# A helical minibinder on the surface of SlyA

The binder covered a patch of loops, strands and helices on SlyA, a transcriptional regulator from Pectobacterium carotovorum subsp. carotovorum. A loop proline and a strand methionine offered nonpolar surface there, while a nearby helix presented acidic side chains.

Target sequence: MELPLGSDLARLVRVWRALVDHRLKPLELTQTHWVTLHNIYHLPPGQSQIQLAKAIGIEQPSLVRTLDQLEEKGLITRHVCAHDRRAKRIMLTESAEPIIQAVNGVISHTRSEVLFGITPEQVDELALLVSRLEKNILALHENQA

Starting binder, 79 residues: SNSDAEEERQARLAELEELIELLIKHIKDTIRKMKAIVASGGLGTGEGAARFKRLTAYLARLTRNLVQVIREYERVAAQ

All structures described here were computed models, and the binding outcomes were predictions drawn from them, not measurements.

The binder's first helix lay against target His79, Cys81, Ala82, Arg89 and Met91. Its second helix reached from target Pro45 to the stretch between Leu92 and Pro98, including Glu94 and Glu97. Each variant was made from the running best, initially the starting design, and compared with it.

## The target's strands and acidic helix

E15Y with Y58R ranked far lower. Binder Glu15 had only grazed the target, whereas Tyr58 had hydrogen-bonded to the backbone of target Leu92 and rested against Thr93, Glu94 and Glu97. Arginine might seem suited to those glutamates, but no reliable complex emerged, and neither mutation could be blamed alone.

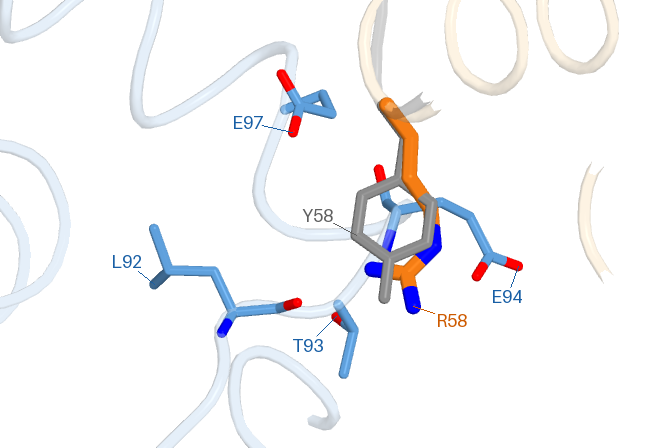
Y58R is laid onto the earlier pose near target Leu92, Glu94 and Glu97, with the old side chain gray, the new one orange and target residues blue. These views use one predicted model apiece and draw its polar contacts as dashes; only those that persist from model to model count as bonds in the text.

L19W with Y58H outperformed the starting design in silico and became the running best. Binder Leu19 had touched target Arg89; the broader tryptophan also reached Gly46 and Met91. Binder His58 kept the tyrosine's packing and hydrogen-bonded to target Glu97, while binder Arg61 took up the bond to the target's Leu92 backbone. Wider coverage, the rearranged hydrogen bonds or both may have helped.

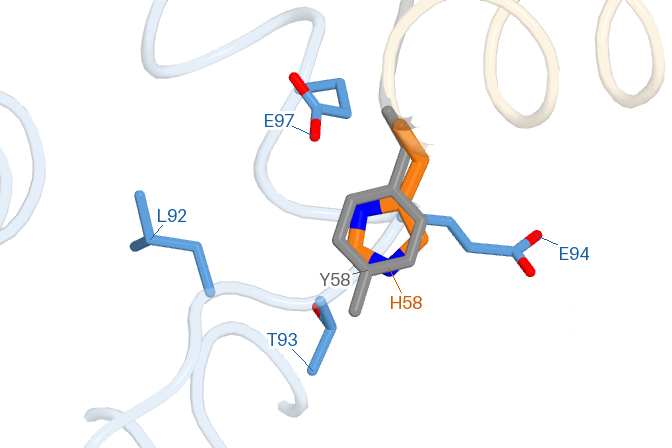
Y58H is shown beside target Leu92, Thr93, Glu94 and Glu97.

The combination W19L, K35Q, H58Y and Y73F was computed to be strongly unfavorable. It reversed both recent mutations and changed binder Lys35 and Tyr73, which had no steady target contact. The binder could no longer be placed reliably. Because the starting design had docked with Leu19 and Tyr58, the reversions alone seemed insufficient to explain this.

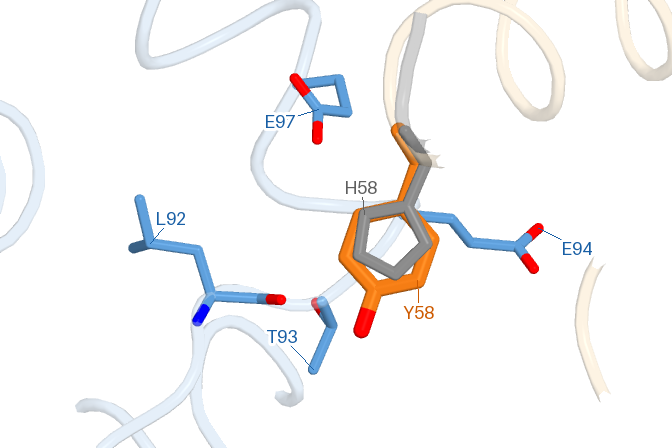
H58Y is overlaid on the earlier pose beside target Leu92, Thr93, Glu94 and Glu97.

W19Y with R51Q underperformed by a wide margin in silico. It shrank the ring that met target Gly46, Arg89 and Met91 and removed the charge behind binder Arg51's salt bridge to target Glu94. Either loss could have mattered, and the model was too uncertain to show new contacts.

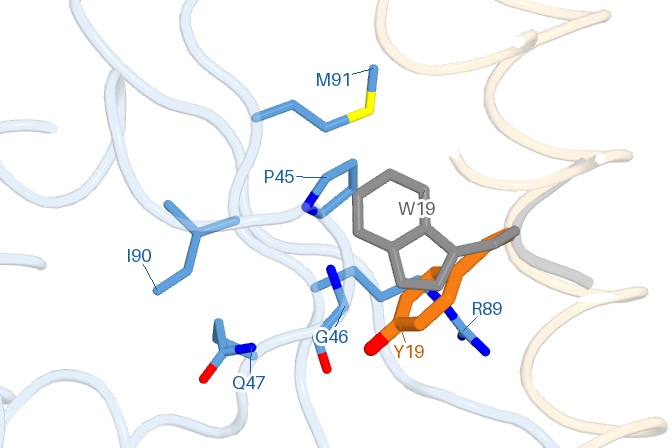
W19Y is superimposed on the earlier pose near target Gly46, Arg89 and Met91.

## Around target His83 and Met91

A14T left the ranking essentially unchanged. Threonine rested against target His83 just as alanine had, and binder Glu18 lost its packing against target Ala82. The mutation was not kept.

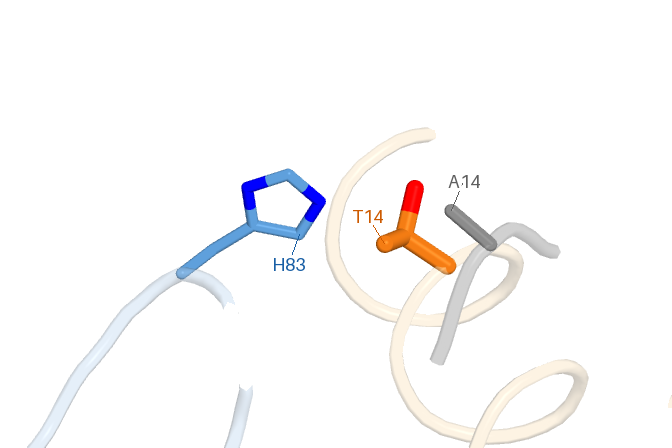
A14T is shown next to target His83.

A14V with N65Q was computed to be about neutral and was also set aside. Binder Val14 made no steady contact with target His83, which met binder Glu15 instead. Binder Gln65 lay against target Pro45 like the asparagine before it, so the longer amide apparently added little.

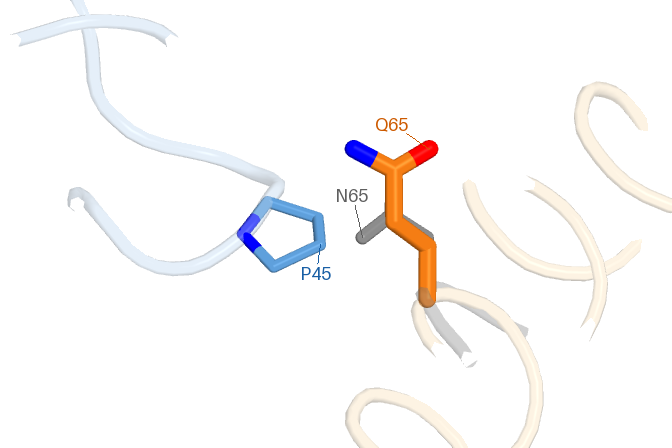
N65Q appears beside target Pro45.

W19Q was predicted to destabilize the complex severely, leaving no dependable binding mode. This mutation isolated binder Trp19, whose indole had covered target Gly46, Arg89 and Met91. A flat ring can lie along arginine and methionine side chains, and a smaller, polar glutamine probably could not replace that surface.

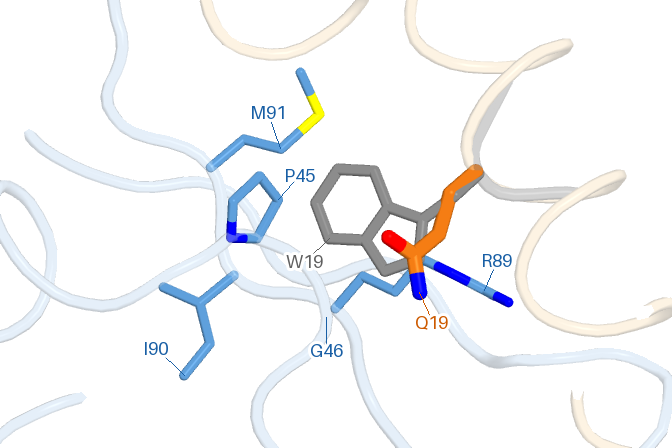
W19Q is laid onto the earlier pose near target Gly46, Arg89 and Met91.

With L23Y, the modelled interface improved, giving a new running best. Binder Leu23 had scarcely reached target Met91, but tyrosine packed against both Met91 and Pro45. Binder Trp19 gave up its Met91 contact, and binder Glu18 gained packing against target Arg89. The ring probably helped by spanning the space between the target's loop and strand.

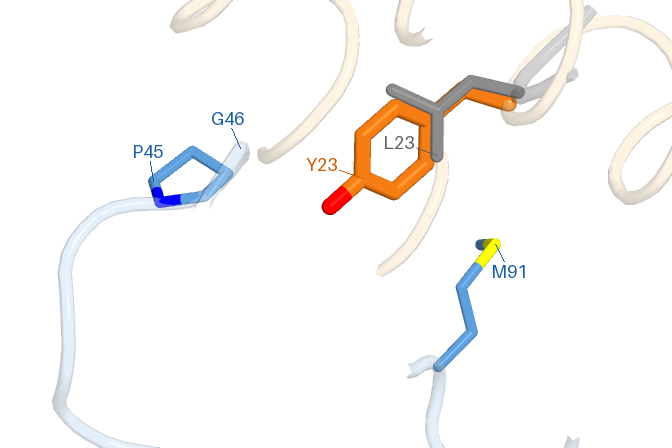
L23Y is shown with target Pro45, Gly46 and Met91.

A14T, E18D, H26V and A57V together ranked higher, and all were carried forward. Binder Thr14 stayed against target His83. Binder Asp18 exchanged the glutamate's hydrogen bonds to target Ala82 and His83, and its salt bridge to Arg89, for a backbone hydrogen bond with Arg89. Binder Val26 retained target Met91 but lost His79, and binder Val57 packed against target Glu97, which alanine had only brushed. No single mutation could be credited, although A14T had earlier been neutral by itself.

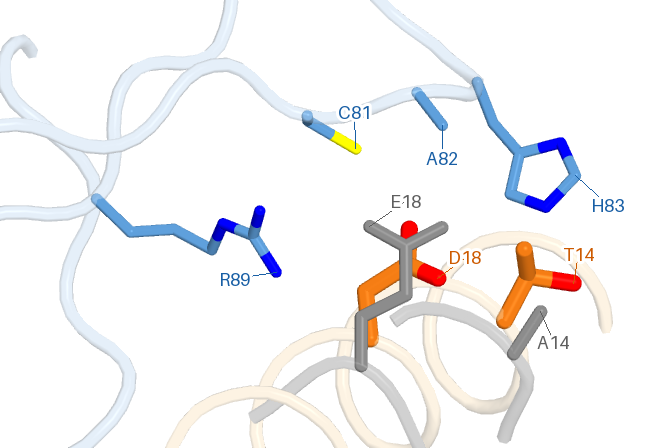
E18D and A14T appear with target Cys81, Ala82, His83 and Arg89.

## From the target's Pro45 loop to Glu94

The set R51Q, R54Y, R61F and Q68W underperformed in silico. The binder's new rings found additional partners: Tyr54 reached target Glu97, Phe61 reached target Leu92 and Trp68 reached target Pro44. However, the salt bridges from binder Arg51 and Arg61 to target Glu94 and Glu97 disappeared, as did binder Asp18's backbone bond and Val57's packing. Aromatic surface seemed a poor trade for positive charge beside this acidic helix.

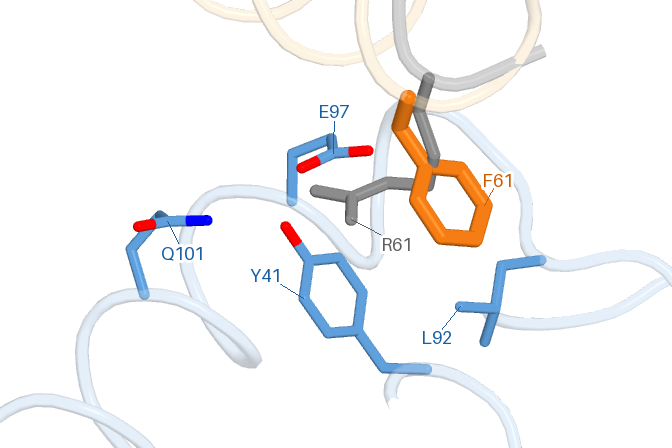
R61F is shown among target Tyr41, Leu92, Glu97 and Gln101.

Under Y23M and N65F, the modelled interface deteriorated sharply. Binder Met23 kept target Met91 but not Pro45, which binder Phe65 and now Trp19 touched. Binder Asp18, Val26 and Gln68 lost their contacts, while Glu15 gained a salt bridge to target Arg89. The scattered changes suggested a shift in how the helices sat.

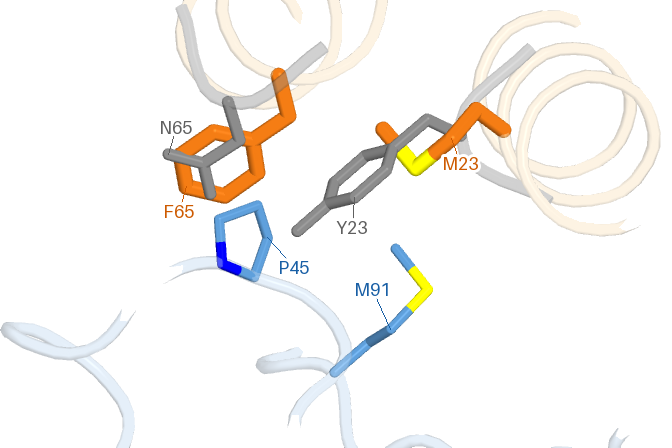
Y23M and N65F are drawn with target Pro45 and Met91.

Y23V alone was computed to be unfavorable. The short valine missed target Pro45 and hardly reached Met91, and the contacts of binder Asp18 and Val26 again vanished. This supported the inference that Tyr23 both bridged the surface and helped seat the first helix.

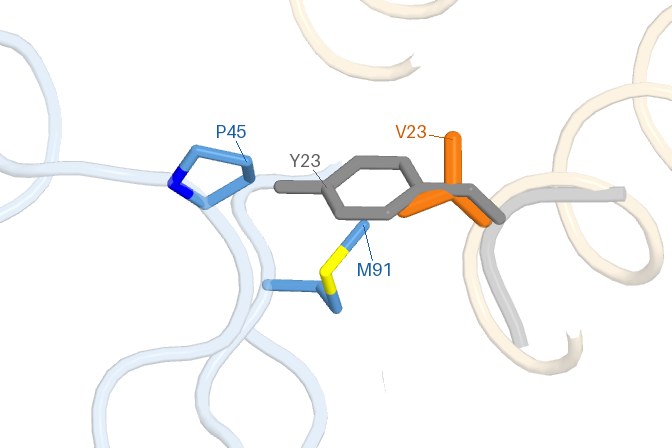
Y23V appears near target Pro45 and Met91.

A variant carrying E15Y, L22N, Y23F and H58K ranked much lower and had no trustworthy placement. Binder Glu15 had been marginal, but Leu22 had nestled against target His79, Arg89 and Met91, a role polar asparagine would probably fill poorly. The binder also lost the Tyr23 hydroxyl and the ring of His58, which had hydrogen-bonded to target Leu92 and Glu97. These effects could not be separated.

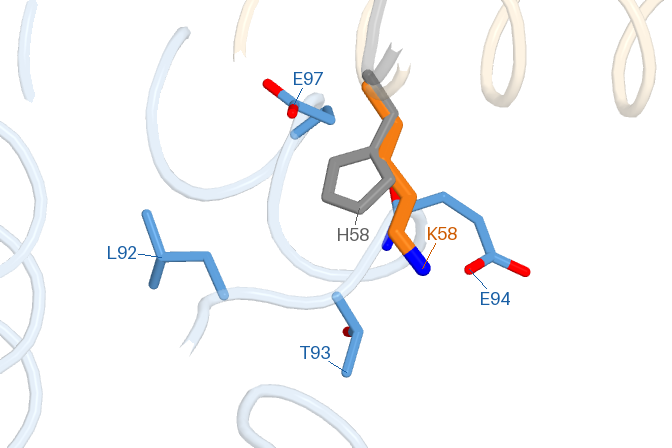
H58K is overlaid on the earlier pose near target Leu92, Thr93, Glu94 and Glu97.

R51Y with V69A was predicted to destabilize the complex. Binder Tyr51 packed against target Glu94 and hydrogen-bonded to it, but could not supply arginine's salt bridge. Binder Ala69 lost valine's contact with target Pro45. Either the missing charge or the missing nonpolar surface could have been responsible.

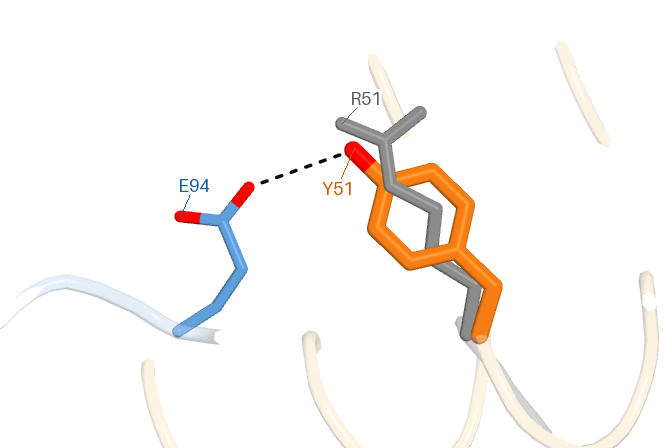
R51Y is shown beside target Glu94.

## Target Met91 and the edges of the interface

V26R greatly underperformed in silico, with no reliable docked arrangement. Binder Val26 had rested on target Met91, as histidine had earlier. Since both had been accommodated, arginine's length and charge, in the neighborhood of target Arg89, were plausible causes.

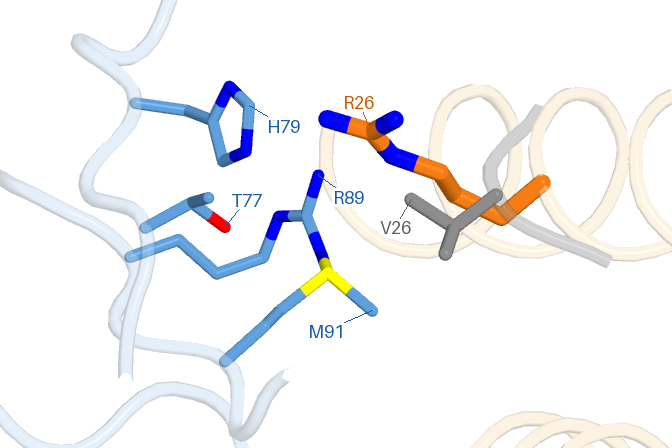
V26R is laid onto the earlier pose near target Thr77, His79, Arg89 and Met91.

E15A ranked about level with the running best and was not adopted. Binder Glu15 had skimmed target Gly46, and alanine merely brushed target His83, consistent with a peripheral position.

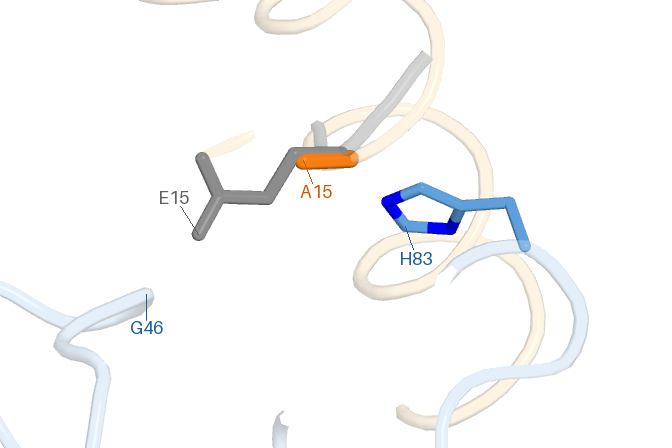
E15A is drawn with target Gly46 and His83.

Together, Y23Q, V57T, L62F and N65Y were computed to be highly unfavorable. They removed the ring bridging target Pro45 and Met91, made the residue against target Glu97 more polar, and enlarged binder side chains near Met91 and Pro45. Lost packing or crowding was possible, but the complex was too uncertain to tell.

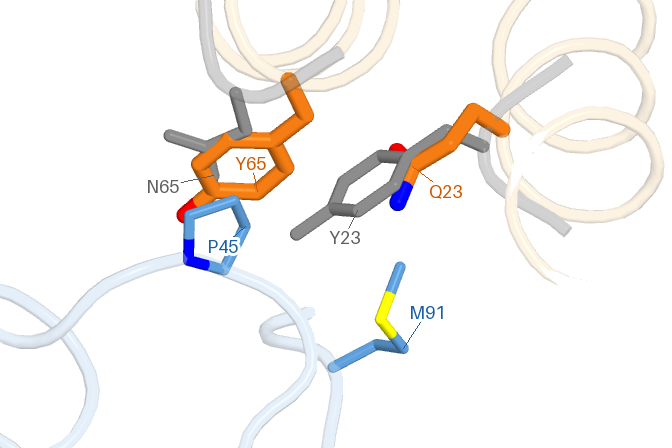
Y23Q and N65Y are shown with target Pro45 and Met91.

R12K, E15R, K33V and L55V ranked far below the running best, without a credible binding mode. Binder Arg12 and Glu15 had only grazed target Gly46, and binder Lys33 had by then little contact with target Glu94. Of these residues, only Leu55 had packed steadily, against Glu94. The old contacts did not readily explain so large a drop.

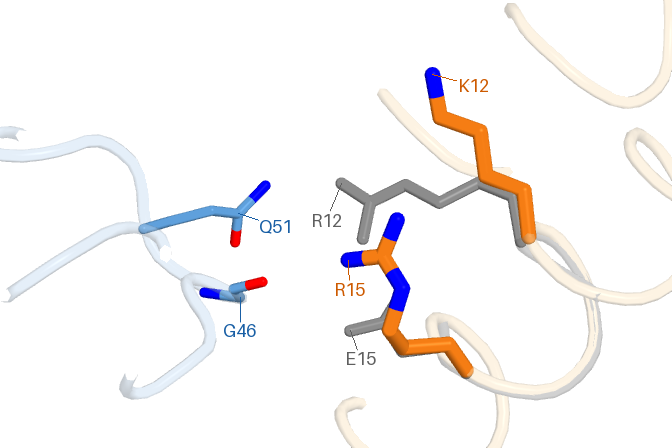
E15R and R12K are superimposed on the earlier pose near target Gly46 and Gln51.

## The whole interface

The best design overall carried A14T, E18D, L19W, L23Y, H26V, A57V and Y58H. It ranked far higher than the starting design, and its interface was predicted with confidence.

Final sequence: SNSDAEEERQARLTELEDWIELYIKVIKDTIRKMKAIVASGGLGTGEGAARFKRLTVHLARLTRNLVQVIREYERVAAQ

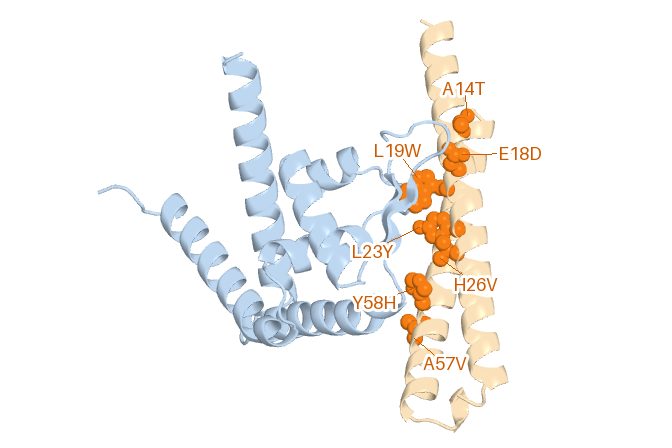
The final complex is shown with the target pale blue, the binder pale orange and side chains that differ from the start as orange spheres.

On the binder's first helix, the predictions favored broad rings: Trp19 against target Gly46 and Arg89, and Tyr23 between target Pro45 and Met91. Single mutations supported both. Nonpolar Leu22 and compact Val26 completed the binder's cover of Met91, with Asp18 making a backbone hydrogen bond nearby. Binder positions 14 and 15 tolerated the small residues tried.

On the second helix, where the evidence came from combined mutations, the predictions favored positive Arg51 and Arg61 facing target Glu94 and Glu97, with hydrogen-bonding His58 and nonpolar Leu55 and Val57 alongside. Binder Asn65, Gln68 and Val69 covered target Pro45. The predictions argued against shortening the ring at position 23, placing glutamine at 19 or arginine at 26 and, less certainly, giving up the salt bridges to the target's acidic helix.